The target is a phage XkdN-like protein from Bacillales, possibly just one domain of it: MTKKTLSLAELIQEKAKYKLGGETKTVELTVERLNANIIIEIPEVALCMDALDQKDDETGKKADDYLVYTIIKEPNLKDKELQKVYECTEPTDILEQIFTRGEIADISTFALDAAGFKRGTVKVVEELKN

The starting binder is a nanobody, numbered sequentially along its chain: QVQLVESGGGSVQAGGSLRLSCAASGQTFNIQSYGWFRQAPGKEREGVAALRTILGKPYYADSVKGRFTVSLDNAKNTVYLQMNSLKPEDTALYYCAARLTGIGISLSPEEYDYWGQGTQVTVSA

A model of the two together, with the target as the first chain:
Amino acid sequence: MTKKTLSLAELIQEKAKYKLGGETKTVELTVERLNANIIIEIPEVALCMDALDQKDDETGKKADDYLVYTIIKEPNLKDKELQKVYECTEPTDILEQIFTRGEIADISTFALDAAGFKRGTVKVVEELKN
Amino acid sequence: QVQLVESGGGSVQAGGSLRLSCAASGQTFNIQSYGWFRQAPGKEREGVAALRTILGKPYYADSVKGRFTVSLDNAKNTVYLQMNSLKPEDTALYYCAARLTGIGISLSPEEYDYWGQGTQVTVSA
């Protein structure tokens, strides 16, 4: 099926259908090793940019930790008792106490992709090229 | 599954320049970042430069900052390392690596999932 050109008239008349943003979006993810789910909030563009701007000591962990710690909503990783039980020095220390580096990397990559930071979101219409 | 093939190595006098290339093939859409690494005889493999495929912010080891430039042609799935003002201590086997997950820029070899076979760079005094 050929997709039609995005209509000016529809954009004007159907703002609620087309307007980006406004709502917080959450996603439930399964952590297979833990046989349990977590709930994350899909990051806004600003948070994605902040995470990608994190400076690091050559490990690359700081950007992932910043994003993942910020977007996990359940369980509440900011809980003071949890932080104390796991003897966290920095708030993000909790991440490696519960999750593997691979799991943290998977969550951050998923979140960035879900927020639209991935290749292939627009494609050339091949039939018009010839 | 990703394959990486480096090229462009060779011998050059100190102060000279070389440009390394790394062609990626296979499931390249999944690559989050590329890194260049090097290993001199008797030393550990060390990170040289890296960048993300999206918002390609380059990162450099202090020893090469200002002399080396990493770049990426996403259309060709090819990453480059322009090496200027080469020194004898830059002599090493240079590796290209690809990282599939994680959004941070890393110079740690253990973060990388796929590796090329390497290309030799030799810098004579």
């Amino acid at each position: 099926m050929t997709k039609k050109t995005l209509s000016l008239a529809e954009l004007i008349q159907e703002k609620a259908k087309y307007k980006l943003g406004g709502e917080t979006k959450t996603v439930e993810l399964t952590v297979e090793r833990l046989n349990a789910n977590i709930i994350i909030e899909i990051p806004e563009v600003a948070l994605c940019m902040d995470a990608l701007d994190q400076k690091d000591d050559e490990t690359g962990k700081k950007a992932d930790d910043y994003l993942v710690y910020t977007i996990i909503k359940e369980p509440n990783l900011k809980d003071k008792e949890l932080q104390k039980v796991y003897e966290c020095t920095e708030p993000t220390d909790i991440l490696e106490q519960i999750f593997t580096r691979g799991e943290i990397a998977d969550i951050s990559t998923f979140a960035l992709d879900a927020a639209g930071f991935k290749r292939g979101t627009v494609k050339v219409v091949e039939e018009l090229k010839n | 599954q990703v394959q990486l093939v480096e090229s462009g190595g060779g011998s050059v006098q100190a102060g000279g320049s070389l440009r390394l290339s790394c062609a990626a093939s296979g499931q390249t859409f999944n690559i989050q970042s590329y890194g260049w690494f090097r290993q001199a005889p008797g030393k550990e493999r060390e990170g040289v430069a890296a960048l993300r495929t999206i918002l390609g912010k380059p990162y450099y080891a202090d020893s090469v900052k200002g002399r080396f430039t990493v770049s990426l042609d996403n259309a060709k799935n090819t990453v480059y390392l322009q090496m200027n003002s080469l020194k004898p201590e830059d002599t090493a086997l240079y590796y290209c690596a690809a990282r599939l997950t994680g959004i941070g820029i890393s110079l740690s070899p253990e973060e990388y999932d796929y590796w090329g076979q390497g290309t030799q760079v030799t810098v004579s005094a």

All structures and binding effects described here come from computation rather than measurement.

The first round made two substitutions in the binder's CDR3, G104->K and E111->P. Per the model, the pair probably impaired recognition of the target severely. G104 had hydrogen-bonded through its backbone to the target's D64, while E111 only grazed the target's T59. The variant could not be placed on the target with confidence. Lysine might seem a natural partner for D64, but perhaps the loop needed glycine's small size; the proline could also have been responsible.

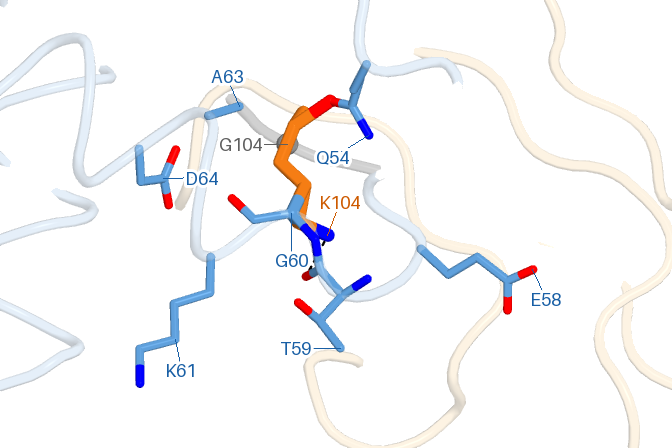
G104->K beside target residues including T59, G60 and D64, with the old side chain in gray, the new one in orange and the target in blue. Here and below, any dashes link polar atoms that lie close in one sampled model; only those that persist from model to model count as bonds in the text.

Introduced together in round two, F29->L in CDR1 and I105->L in CDR3 improved the predicted affinity. L29 lay against the target's R119, as the phenylalanine had. I105 had only skimmed the target's T59 and G60, whereas L105 formed a main-chain hydrogen bond with G60, although the binder's S106 lost its bond to the backbone of the target's E58. The credit could not be divided, and both substitutions were carried forward in what became the best design so far.

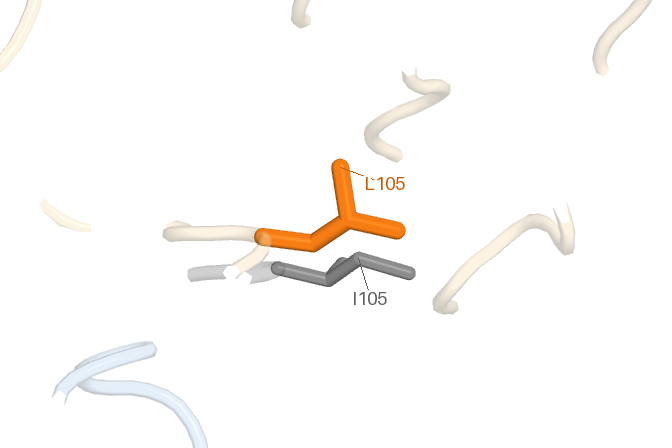
I105->L, with no target residue near enough to be drawn.

When L29->F and I103->V were introduced in round three, the computed verdict for binding was impairment. The restored phenylalanine hardly reached the target's R119. In CDR3, I103 had nestled among the target's helical residues A63, D64, L67, S108 and L112. Valine kept S108, L112 and the backbone bond to D64, but traded the other packing for A51 and L52, and the binder's L105 lost its bond to G60. The shorter side chain may have filled this hollow less well, though the reversion at 29 could have contributed.

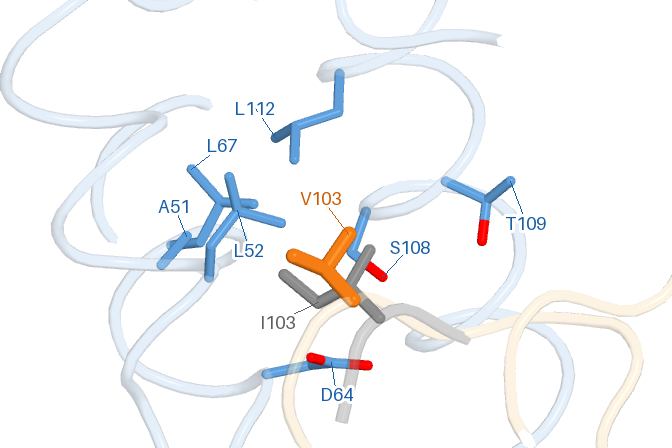
I103->V among target residues including A51, L52, L67 and L112.

The round four variant, with Y59->R in CDR2 and G104->R in CDR3, was predicted to bind far less tightly than the best design so far. Y59 had rested against D57 and E58 in an acidic loop of the target, and G104 had bonded to the target's D64. Arginine looked complementary in both places, yet no reliable complex emerged. As in the first round, a long side chain at 104 may have been the obstacle.

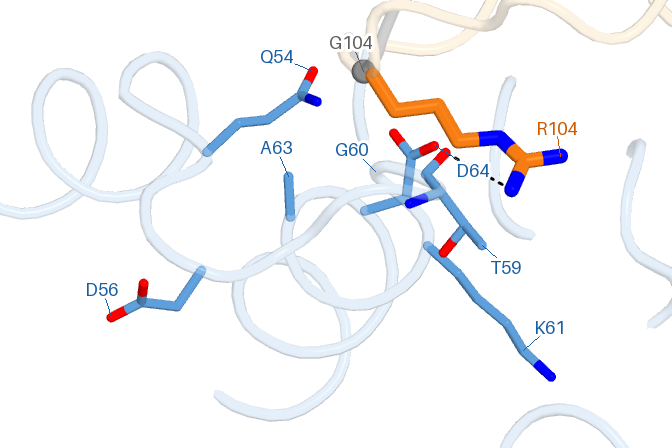
G104->R near target residues including T59, G60 and D64.

Against the best design so far, the G56->D variant of round five roughly tied on predicted affinity. Neither glycine nor aspartate at this CDR2 position made lasting contact with the target, which probably explains the tolerance. Elsewhere, the binder's I103 picked up the target's L52, while I54 let go of the target's R119 and L105 lost its bond to G60. The substitution was not kept.

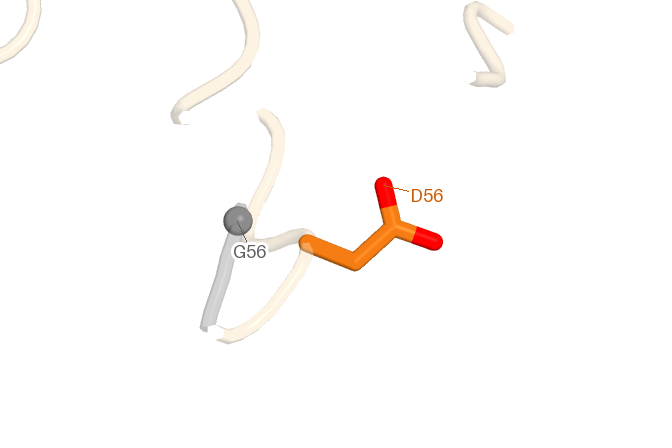
G56->D, with no target residue close enough to be shown.

Round six combined R52->F in CDR2 with T101->W in CDR3, and by the model's account recognition probably suffered badly. The binder's R52 had lain against the target's L52, and T101 against the target's helical A105. With both aromatics present, the model found no convincing arrangement. Tryptophan may have been too bulky so close to a helix, or phenylalanine a poor stand-in for flexible, polar arginine.

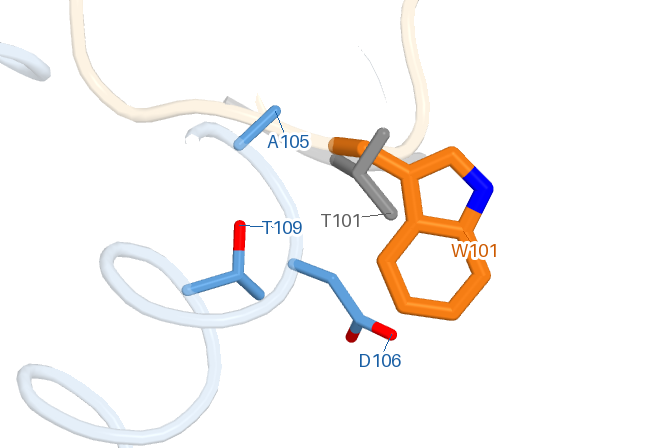
T101->W beside the target's A105, D106 and T109.

In round seven, I54->T in CDR2 and T101->D in CDR3 gave a predicted affinity that was heavily compromised. I54 had packed against the target's F117, K118 and R119, whereas the smaller threonine merely brushed F117 and R119. D101 kept the contact with the target's A105 and gained a hydrogen bond to T109, but it also pressed against the target's D106. Repulsion between the aspartates, together with the lost packing, plausibly outweighed the new bond.

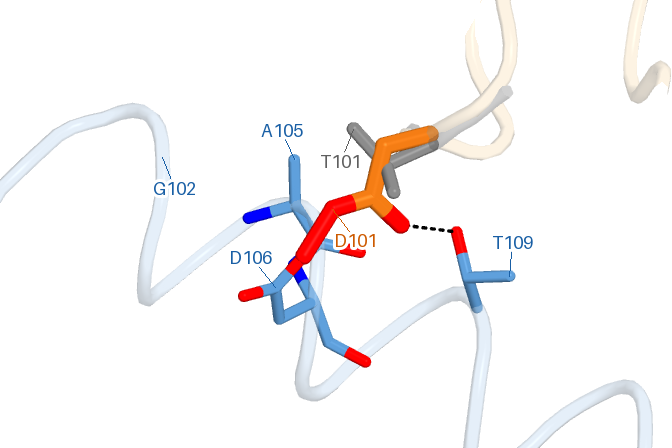
T101->D with the target's G102, A105, D106 and T109.

With G102->S introduced in round eight, the computed verdict was severe impairment. This CDR3 glycine had hydrogen-bonded through its backbone to T109 on a target helix, and the serine variant had no dependable binding mode. Serine can make the same backbone bond in principle, so the likely trouble was a lack of room, or a backbone conformation that only glycine adopts comfortably.

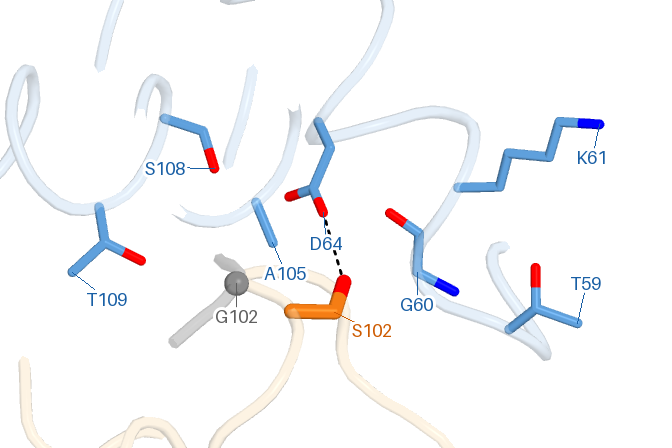
G102->S near target residues including D64, A105, S108 and T109.

Taken alone, I54->Y in round nine was expected to leave the nanobody binding about as tightly as the best design so far. Tyrosine exchanged the isoleucine's contacts with the target's F117, K118 and R119 for packing against the target's helical L52 and L112. One patch apparently served as well as the other, given a side chain large enough to reach it. Isoleucine was retained.

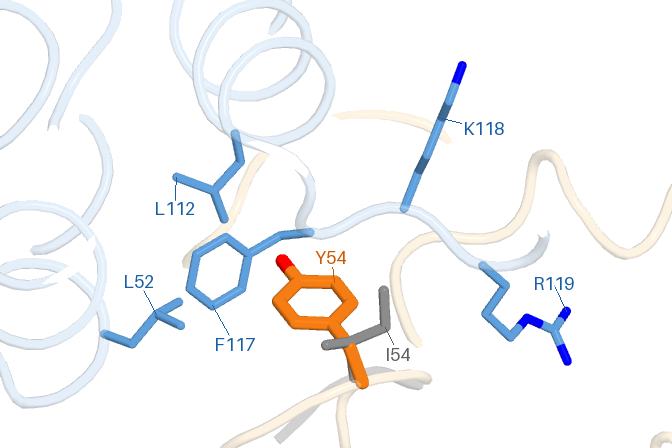
I54->Y with the target's L52, L112, F117, K118 and R119.

Set against the best design so far, the Q32->M variant of round ten won on predicted affinity. Q32, in CDR1, had touched the target's T109 in the starting design but no longer did so consistently. Methionine settled against T109, and its flexible, nonpolar chain probably suited the threonine's methyl group better than an amide did. The gain came even though the binder's I54 lost the target's K118 and R119, and the binder's N77 lost a hydrogen bond to R119. M32 was carried forward.

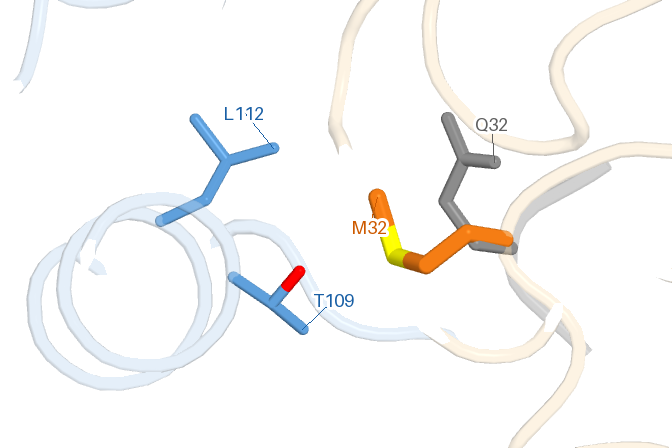
Q32->M beside the target's T109 and L112.

Per the model, G102->I in round eleven probably did great harm to recognition. Where glycine had bonded through its backbone to the target's T109, the branched isoleucine left no credible complex. Since a small polar residue and a larger hydrophobic one had fared alike, the difficulty seemed to lie in having a side chain here at all.

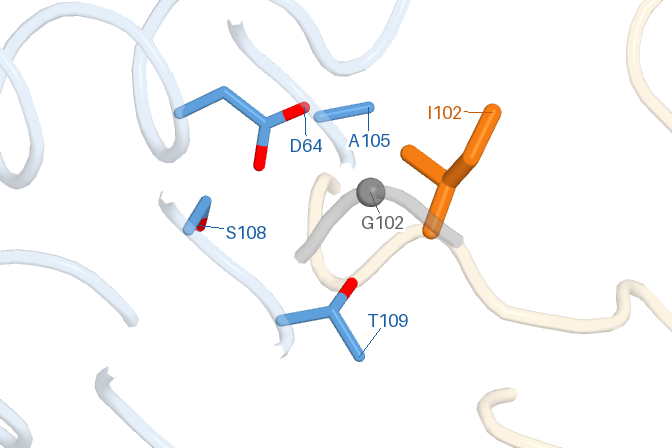
G102->I with the target's D64, A105, S108 and T109.

Introduced in round twelve, G102->S and L105->S sharply reduced the predicted affinity. In the best design so far, G102 still bonded to the target's T109, while L105 now lay against the target's D56 and bonded to it through its backbone. The double variant could not be positioned reliably. Serine at 102 had done as much by itself, so this said little about position 105.

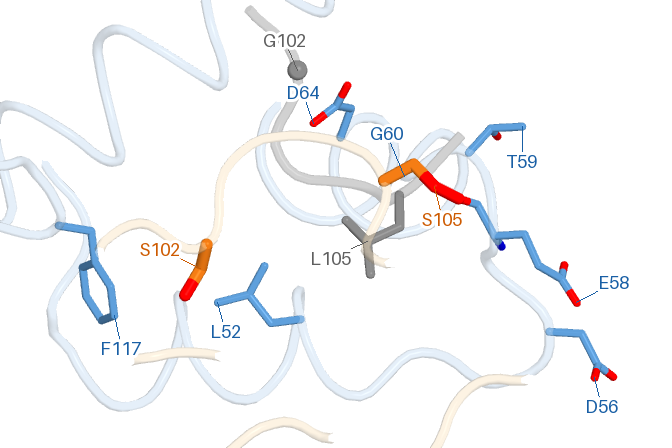
L105->S and G102->S near target residues including D56, G60 and D64.

When round thirteen brought G104->K and S106->T into CDR3, the modelled verdict was a large impairment. G104 had bonded to the target's D64 and S106 to the backbone of the target's T59, and the variant yielded no trustworthy structure. Threonine preserves serine's hydroxyl, which put more suspicion on the lysine. Replacing G104 had now had this effect alongside three different partners, strongly suggesting a need for glycine, though it was never changed alone.

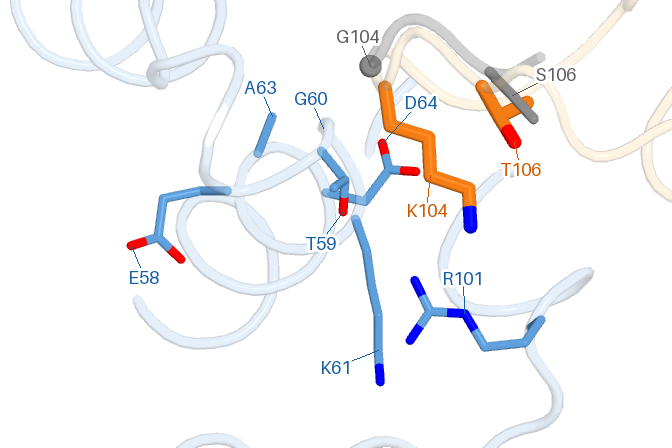
G104->K and S106->T near target residues including E58, T59, G60 and D64.

On its own, Y59->F in round fourteen gave a variant expected to bind about as tightly as the best design so far. Phenylalanine lay along the target's D56, D57 and E58 just as tyrosine had, although the binder's L105 stopped packing against D56. The ring therefore seemed to matter more than its hydroxyl. Tyrosine stayed.

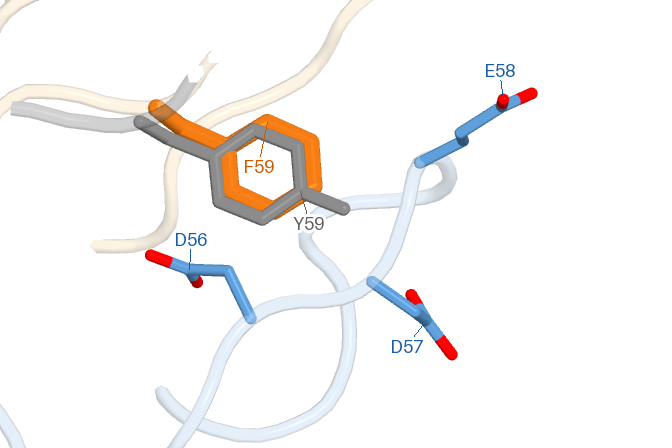
Y59->F beside the target's D56, D57 and E58.

Round fifteen paired Y59->R with S106->N, and the variant lost to the best design so far on predicted affinity. R59 touched the target's D56 and bonded to the backbone of D57, but gave up the ring's packing on D57 and E58 and formed no salt bridge. N106 kept serine's bond to the backbone of the target's T59, while the neighboring L107 lost its main-chain bond with the target's E58. Either substitution could have loosened the grip on this loop. That a complex formed with R59 also pointed toward G104->R as the larger problem in round four.

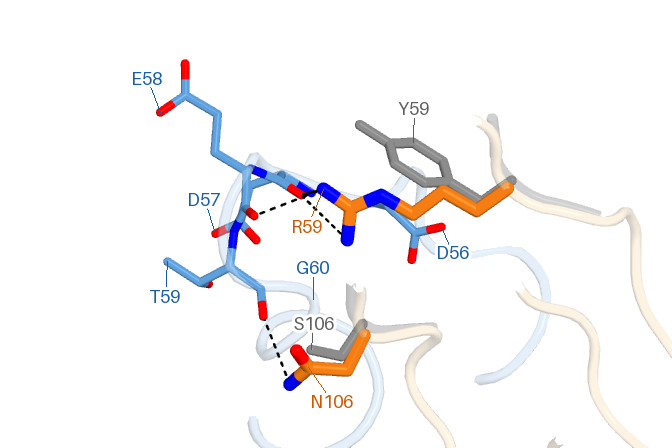
Y59->R and S106->N along the target's loop from D56 to G60.

According to the model, L105->V in round sixteen probably enhanced recognition. Leucine had packed against the target's D56 and bonded to it through its backbone, whereas valine only skimmed the target's D57 to G60. The binder's Y59 also lost touch with D56. The contacts did not explain the gain, although a compact, branched side chain may have suited the conformation of CDR3. V105 was carried forward.

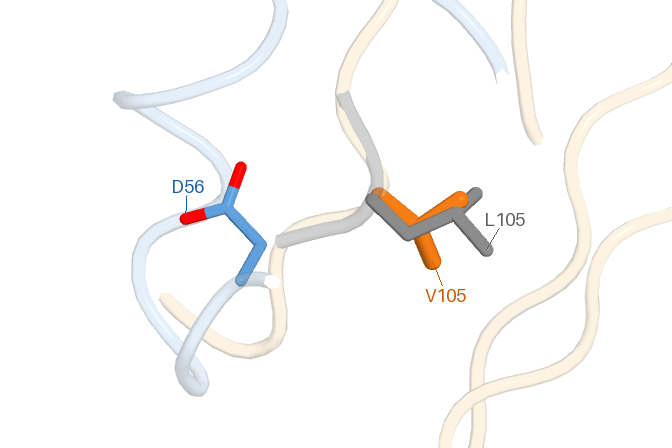
L105->V with the target's D56.

Introduced in round seventeen, Y59->E and L107->F compromised the predicted affinity. Y59 had packed against the target's D57 and E58 and bonded to the backbone of E58, but glutamate made no persistent contact. In CDR3, F107 preserved both leucine's packing on E58 and its main-chain bond. The likelier cause was therefore position 59, where a ring had given way to a negative charge facing an acidic loop.

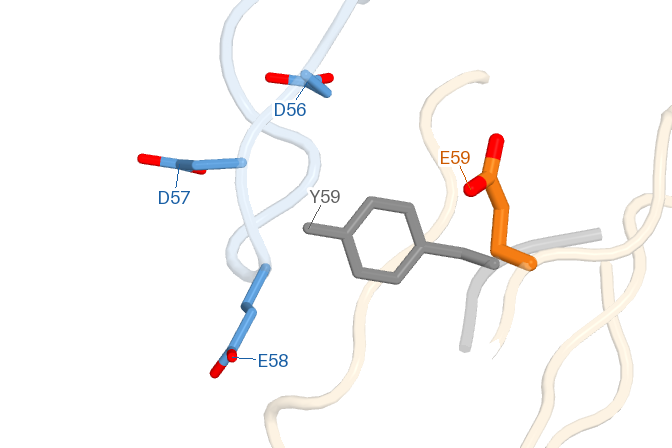
Y59->E beside the target's D56, D57 and E58.

With V105->S and S106->R introduced in round eighteen, the computed verdict was a large impairment. S105 touched the target's loop only lightly, much as valine had. R106 kept the bond to the backbone of the target's T59, packed against T59 and G60, and formed a salt bridge with D64, but it also came close to the target's R101. The binder's L107 meanwhile stopped packing against E58. Repulsion between the arginines, or a less well ordered CDR3 without valine, may have cost more than the salt bridge returned.

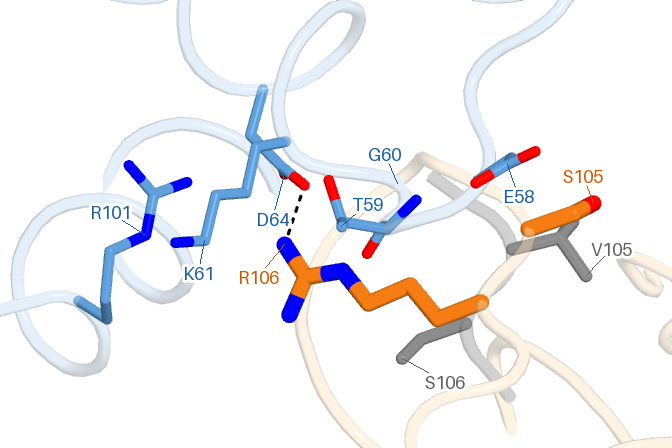
S106->R and V105->S near target residues including T59, G60, D64 and R101.

The best design overall was that of round sixteen, which differed from the start by F29->L, Q32->M and I105->V. It was predicted to bind far better than the starting nanobody, with a confidently modelled interface. Its sequence was: QVQLVESGGGSVQAGGSLRLSCAASGQTLNIMSYGWFRQAPGKEREGVAALRTILGKPYYADSVKGRFTVSLDNAKNTVYLQMNSLKPEDTALYYCAARLTGIGVSLSPEEYDYWGQGTQVTVSA

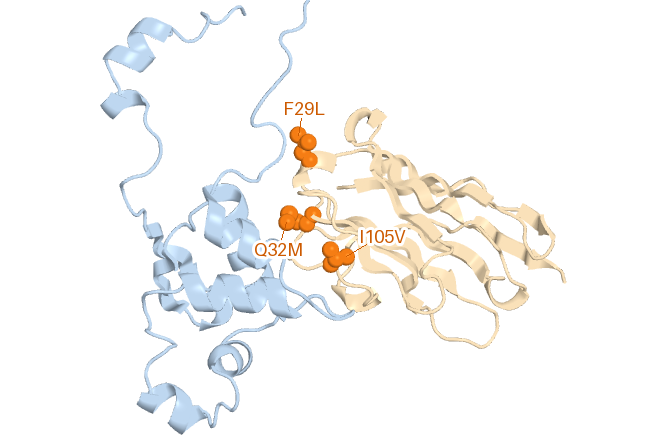
The final complex, with the target in pale blue, the binder in pale orange and the side chains that differ from the start as orange spheres.

For this target, the predictions favored a CDR3 that fitted closely against the helices. The binder's G102 and G104 made backbone bonds to the target's T109 and D64, and between them I103 filled the hollow lined by A63, D64, L67, S108 and L112. Glycine was clearly preferred at 102 and very probably at 104. Changes to the neighbors came only in pairs, but they leaned toward a small, uncharged residue at 101, a compact hydrophobic one at 105 and serine at 106. The main chain of L107 secured the target's E58.

Around that core, the model favored an aromatic ring at binder position 59 against the acidic loop, methionine at 32 against the target's T109 and a sizeable hydrophobic side chain at 54. It retained leucine at 29 against the target's R119, which the binder's T28 and N74 also held by hydrogen bonds, along with R52 on the target's L52 and L55 on its M49. The predictions argued against replacing the CDR3 glycines and, less firmly, against bulk at 101, acids facing the target's D106 or acidic loop, and a basic residue near its R101. Although much of this surface was acidic, no variant that added a positive charge improved predicted binding.